Side-chain replacements in an antibody against NusB

The target is transcription antitermination protein NusB from Pseudomonadota: MANRHQARESVLETLYAWSSAQQDSGMIPELLASRLQHEERADQDESYLREAVYGITDHTDALDELIKTAVRGRSLRSVAQIEINVIRLAVWEMQNRLEIPYRVIINEALELTRDYAGEPPRGFINGVLDNLAKQLRPAEMKDKK

The starting antibody Fv, numbered sequentially along each chain, is: VH: QVQLQESGPGLVKPSETLSLTCTVSGFSISLYPLHWVRQAPGKGLEWLGVISLSGNTDYNTPFTSRLTISVDTSKNQFSLKLSSVTAADTAVYYCARGKISFPDHWGQGTLVTVSS VL: EIVLTQSPDFQSVTPKEKVTITCRASQSVNNFFHWYQQKPDQSPKLLIKHAYTLQSGIPSRFSGSGSGTDFTLTINSLEAEDAATYYCQQGNEFPWTFGQGTKLEIK

Every structure and change in binding described here comes from computation, not measurement.

Does pairing heavy-chain L53F with heavy-chain I100M disrupt association with NusB? Yes, severe disruption is predicted. Heavy-chain Leu53, in CDR-H2, rests against the target's Tyr16, Ile82 and Tyr116, while heavy-chain Ile100, in CDR-H3, lies along its Asp115, Ala117 and Gly118. The variant cannot be placed reliably on the target, and neither replacement can be blamed alone. The starting design stays.

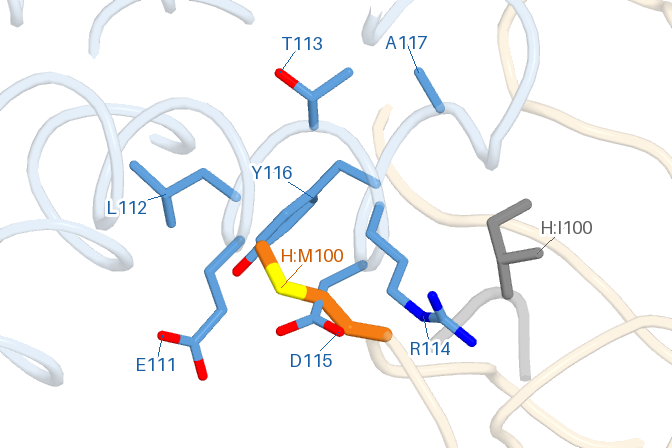
Heavy-chain I100M is overlaid on the earlier pose, with the old side chain gray, the new one orange and target residues including Asp115 and Ala117 blue. The close-ups each come from a single predicted structure, whose polar contacts are dashed; a bond that most other predictions lack is treated as absent in the text.

Might the light-chain F32Y variant be expected to bind more poorly? No; it should bind far better, and it becomes the current lead. Phenylalanine at this CDR-L1 position leans on the target's Arg114. Tyrosine keeps that contact and adds a hydrogen bond to the target's Glu111, so the gain probably comes from its extra hydroxyl group.

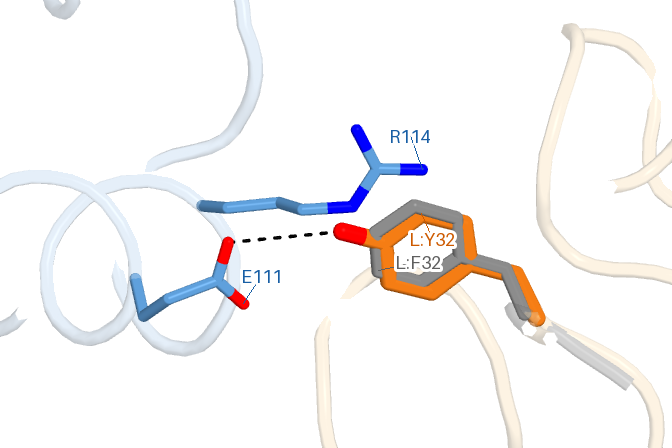
Light-chain F32Y is shown with target residues Glu111 and Arg114.

What is the impact of heavy-chain L53Y on binding strength? Predicted strength falls sharply, and the replacement is dropped. Leucine touches the target's Tyr16, Ile82 and Tyr116, whereas the tyrosine variant has no trustworthy pose. This largely hydrophobic patch may suit a branched aliphatic side chain better than a flat ring.

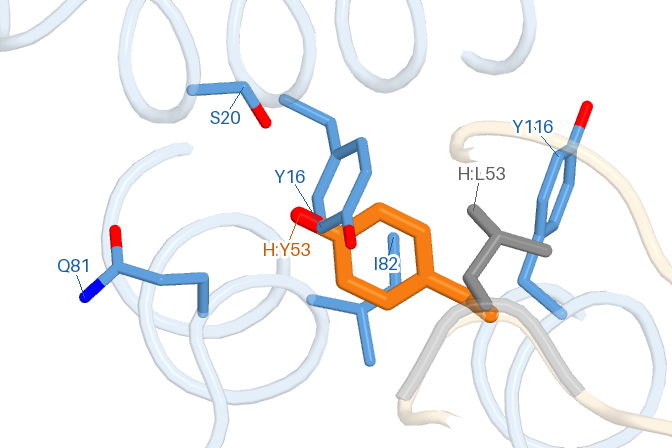
Heavy-chain L53Y is overlaid on the earlier pose near target residues Tyr16, Ile82 and Tyr116.

Do heavy-chain S54N and light-chain F94S disrupt association? No, they are predicted to promote it, and both join the current lead. In CDR-H2, serine only grazes the target's Ala80, while the longer asparagine also brushes its Tyr16, Ile82 and Glu83. Light-chain position 94, in CDR-L3, makes no lasting contact either way. Elsewhere, heavy-chain Tyr32 gains a hydrogen bond to the target's His38, and heavy-chain Leu31 leaves the target's Ala17. These small shifts do not reveal which replacement helps.

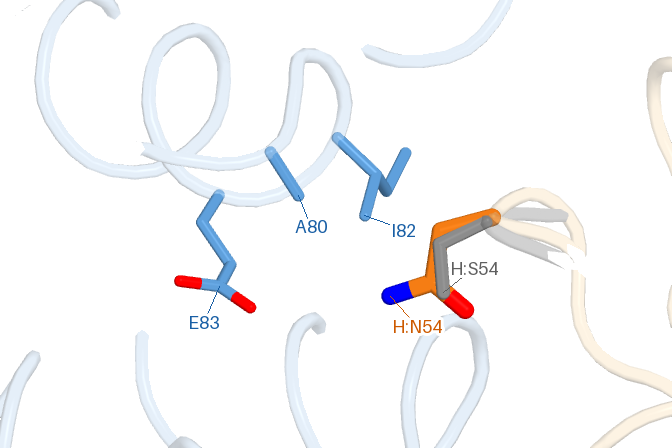
Heavy-chain S54N appears beside target residues Ala80, Ile82 and Glu83.

Might a variant with heavy-chain L53Q and light-chain S56R bind more poorly? Yes, poorer binding is expected, so neither is kept. Glutamine preserves leucine's contacts with the target's Tyr16 and Tyr116. The arginine, in CDR-L2, touches the target's Glu40 as serine does and adds a salt bridge to its Asp43. A polar amide on a hydrophobic patch may cost more than that bridge returns, though this step cannot separate the two.

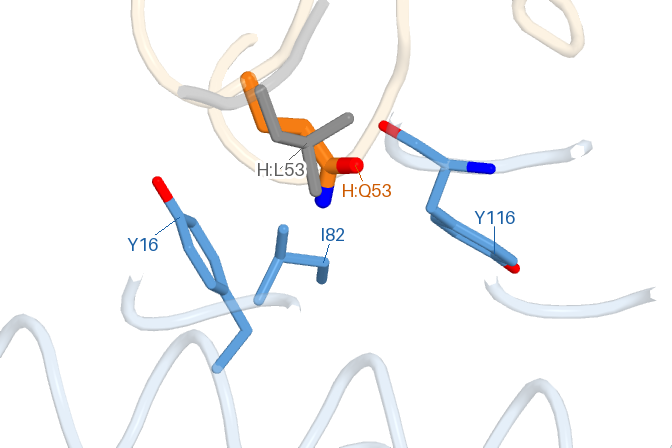
Heavy-chain L53Q is shown with target residues Tyr16, Ile82 and Tyr116.

How does light-chain Y32M affect binding strength? Computed strength decreases, and tyrosine stays. Methionine still lies against the target's Arg114 but gives up both the hydrogen bond and the packing with its Glu111. The backbone hydrogen bonds from light-chain Gly91 and Asn92 to the target's Arg114 also disappear, suggesting that the ring helps hold that arginine in place.

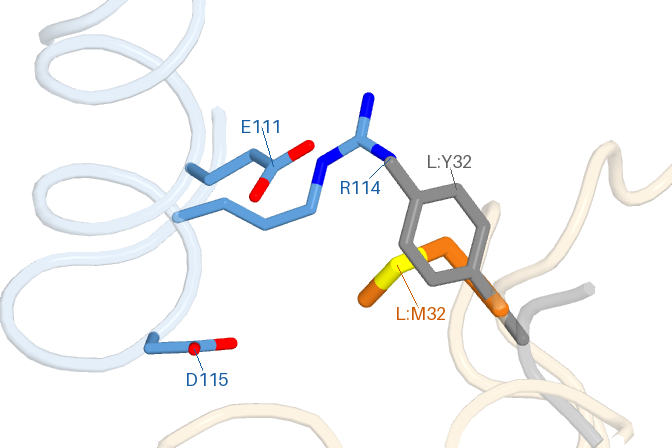
Light-chain Y32M appears with target residues Glu111, Arg114 and Asp115.

Does heavy-chain L53R disrupt association? Yes, the prediction is a large loss, and the current lead stands. Leucine sits against the target's Tyr16 and Tyr116, but with arginine no dependable bound arrangement emerges. A long, charged side chain is plausibly a poor match for this hydrophobic spot.

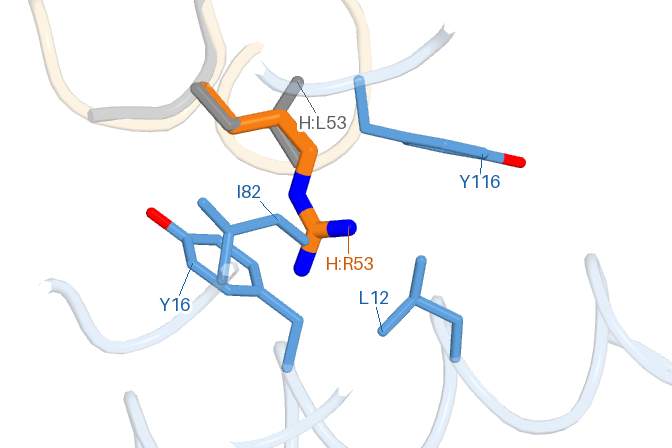
Heavy-chain L53R is overlaid on the earlier pose among target residues Leu12, Tyr16, Ile82 and Tyr116.

Should heavy-chain L53I with light-chain G91S be expected to bind more poorly? Yes, much poorer binding is expected, and both are discarded. Isoleucine keeps leucine's contacts and also touches the target's Ile82, while serine keeps glycine's backbone hydrogen bond from CDR-L3 to the target's Arg114. Heavy-chain Ile100 slips off the target's Tyr116, but the contacts hardly explain so large a drop.

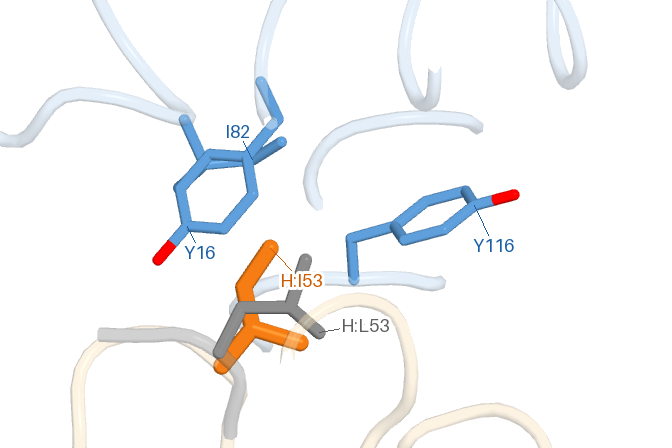
Heavy-chain L53I sits beside target residues Tyr16, Ile82 and Tyr116.

What do heavy-chain P33N and light-chain G91D do to binding strength? It is predicted to fall steeply, so neither carries forward. The proline, in CDR-H1, skims the target's Asp115 and Tyr116, and the glycine's backbone bonds to its Arg114. The variant's placement is too uncertain to read. Proline and glycine both shape loops, so either replacement could disturb the backbone.

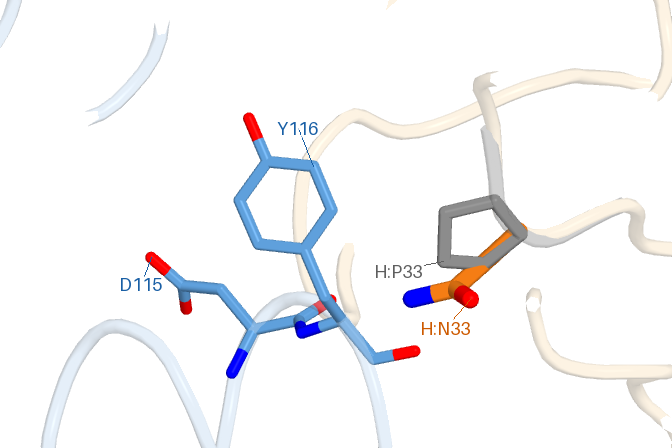
Heavy-chain P33N is overlaid on the earlier pose near target residues Asp115 and Tyr116.

Does heavy-chain K99H disrupt association? Yes, modelled association suffers badly, and lysine is retained. From CDR-H3, lysine forms a salt bridge with the target's Glu9, hydrogen-bonds to its Tyr116 and rests on its Asp115, despite the nearby positive charge of its Arg41. The histidine variant yields no reliable pose. Shorter and mostly uncharged, histidine probably cannot sustain the bridge.

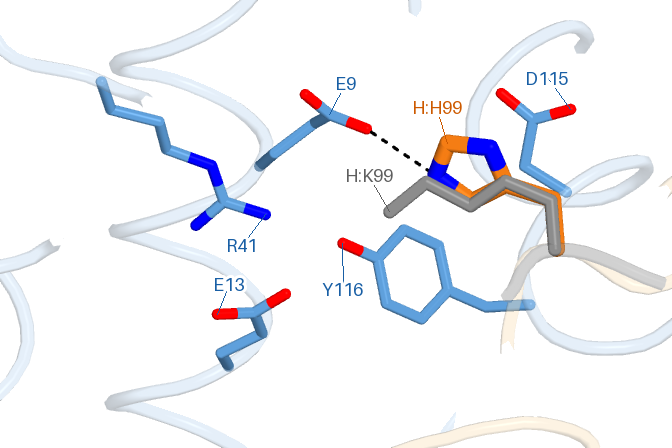
Heavy-chain K99H is shown with target residues including Glu9, Arg41, Asp115 and Tyr116.

Might combining heavy-chain L53G with light-chain G91T give poorer binding? Yes, far poorer binding is expected, and the current lead is unchanged. Glycine removes the side chain that meets the target's Tyr16 and Tyr116, while threonine adds a branched one where the backbone bonds to its Arg114. Either could be costly, and without a credible pose the cause stays open.

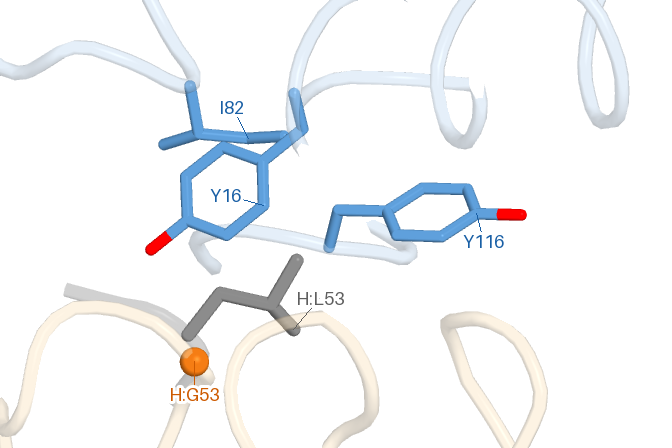
Heavy-chain L53G is overlaid on the earlier pose beside target residues Tyr16, Ile82 and Tyr116.

What is the effect of light-chain Y32E on binding strength? A large decrease is predicted, so tyrosine remains. Glutamate stays against the target's Arg114 and even forms a salt bridge with it, but loses tyrosine's contacts with the target's Glu111. The bridge apparently cannot make up for the ring and hydroxyl, and the two glutamates may repel each other.

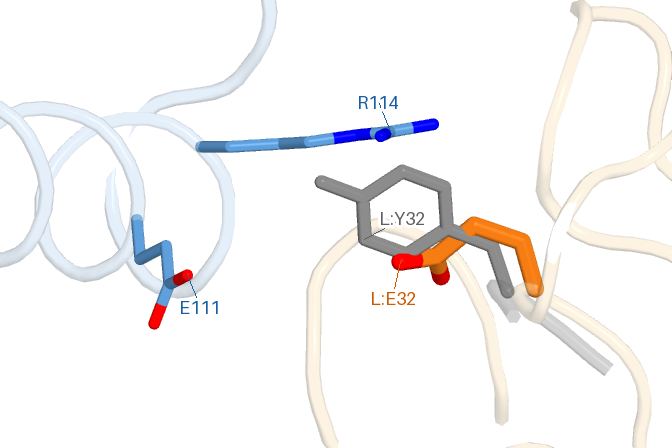
Light-chain Y32E appears beside target residues Glu111 and Arg114.

Does heavy-chain L53N disrupt association? Yes, strong disruption is predicted, and leucine stays. Asparagine still touches the target's Tyr116 but loses the packing and backbone hydrogen bond with its Tyr16. Nearby binder residues pick up some packing, yet heavy-chain Arg97 loses its salt bridge to the target's Glu40, and heavy-chain Tyr32 its bond to the target's His38. A small polar residue here seems to unsettle the wider interface.

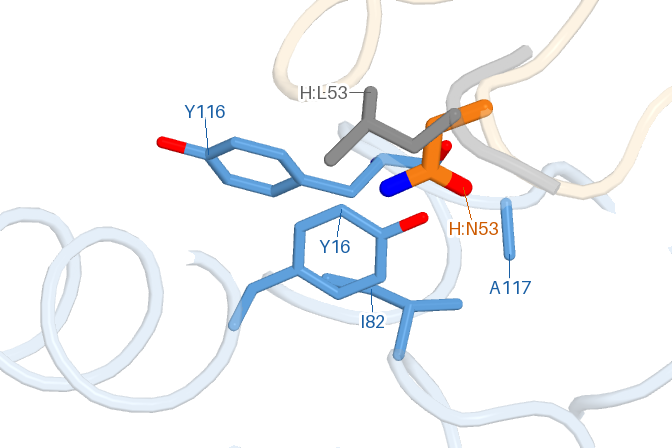
Heavy-chain L53N is shown among target residues Tyr16, Ile82, Tyr116 and Ala117.

Might the heavy-chain S52T variant bind more poorly? Yes, it is expected to bind much more poorly and is set aside. Serine at this CDR-H2 position lightly brushes the target's Tyr116. Threonine makes no stable contact, and neighbouring heavy-chain Leu53 comes off that tyrosine too. The added methyl group may nudge the loop out of position.

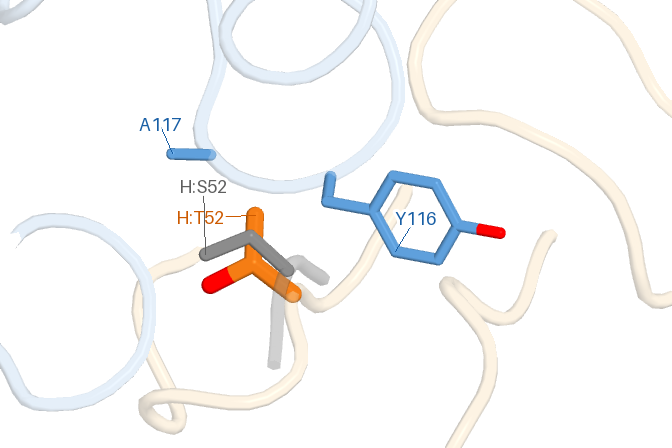
Heavy-chain S52T appears with target residues Tyr116 and Ala117.

How does heavy-chain I100V change binding strength? Predicted strength increases, making this variant the current lead. Valine, one carbon smaller, keeps isoleucine's backbone-to-backbone hydrogen bond with the target's Asp115 and its packing from there through Gly118. The gains appear in CDR-H2: heavy-chain Ser52 now touches the target's Ala117 and bonds to its backbone, while heavy-chain Leu53 forms a backbone-to-backbone bond with the target's Tyr116. Less bulk may let that loop settle closer.

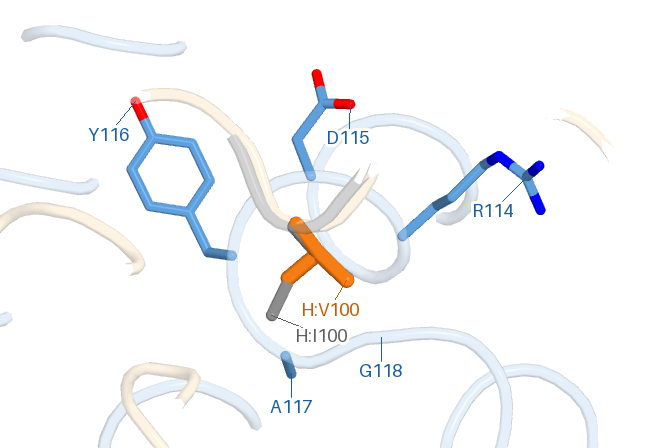
Heavy-chain I100V is shown alongside target residues Arg114 through Gly118.

Do heavy-chain Y32F and L53W together disrupt association? Yes, a major loss is computed, and neither is adopted. Without its hydroxyl, the CDR-H1 ring loses its hydrogen bonds to the target's Arg35 and His38. Tryptophan covers leucine's patch and reaches the target's Glu13, but forfeits the backbone bonds to its Tyr16 and Tyr116. Heavy-chain Leu31 and Asn54 also part from the target's Glu13 and Ala117, respectively. Both replacements could contribute.

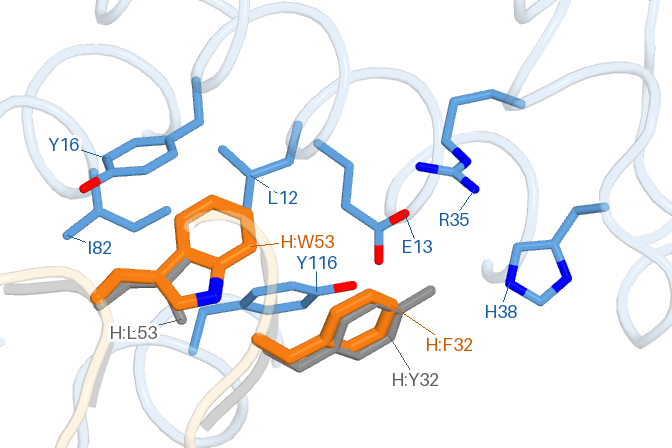
Heavy-chain Y32F and L53W appear with target residues including Tyr16, Arg35, His38 and Tyr116.

Might heavy-chain P33S lead to poorer binding? Yes, poorer binding is expected, and proline is kept. In the current lead, proline rests on the target's Tyr116, whereas serine has no persistent contact. Heavy-chain Lys99 gains packing on that tyrosine, but heavy-chain Tyr32 loses its bond to the target's Arg35, and heavy-chain Ser52 lets go of the target's Ala117. Proline's rigid ring may brace its surroundings.

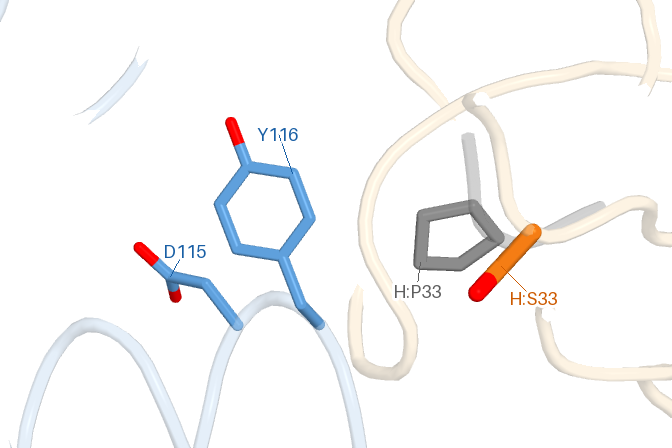
Heavy-chain P33S sits near target residues Asp115 and Tyr116.

The best design overall carries heavy-chain S54N and I100V with light-chain F32Y and F94S, and is predicted to bind far better than the start: VH: QVQLQESGPGLVKPSETLSLTCTVSGFSISLYPLHWVRQAPGKGLEWLGVISLNGNTDYNTPFTSRLTISVDTSKNQFSLKLSSVTAADTAVYYCARGKVSFPDHWGQGTLVTVSS VL: EIVLTQSPDFQSVTPKEKVTITCRASQSVNNYFHWYQQKPDQSPKLLIKHAYTLQSGIPSRFSGSGSGTDFTLTINSLEAEDAATYYCQQGNESPWTFGQGTKLEIK

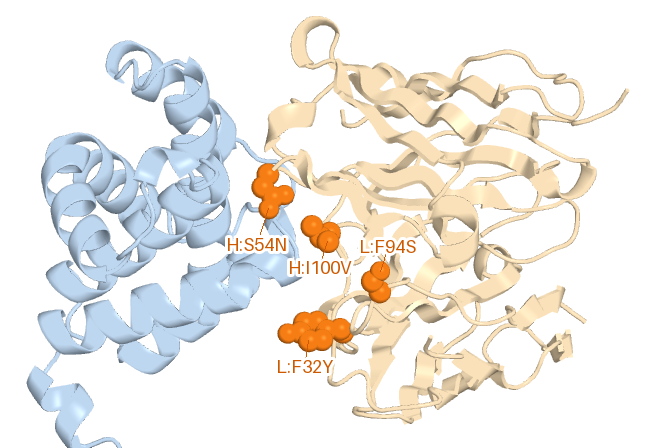
The final complex shows the target in pale blue and the binder in pale orange, with side chains that differ from the start as orange spheres.

Against NusB, the predictions favor a binder that holds the target's Arg114 to Gly118 stretch through close packing and backbone hydrogen bonds. Light-chain position 32 does best with tyrosine, whose ring meets the target's Arg114 while its hydroxyl reaches Glu111. Heavy-chain position 53 does best with leucine, set against the target's Tyr16, Ile82 and Tyr116. Valine is preferred to isoleucine at heavy-chain position 100, serine to threonine at 52, and proline to serine at 33.

Polar contacts surround this core. Heavy-chain Lys99 and Arg97 pair with the target's Glu9 and Glu40, heavy-chain Tyr32 bonds to its Arg35 and His38, and heavy-chain Asn54 bonds to its Glu83 and Ala117, although the asparagine's benefit is seen only together with light-chain Ser94.

The predictions argue against aromatic, polar or charged residues at heavy-chain position 53, histidine at heavy-chain position 99, and losing the ring at light-chain position 32. Light-chain Gly91 is safest left alone, though it is changed only in paired steps. Here, a new salt bridge is a poor reason to give up a side chain that already fits.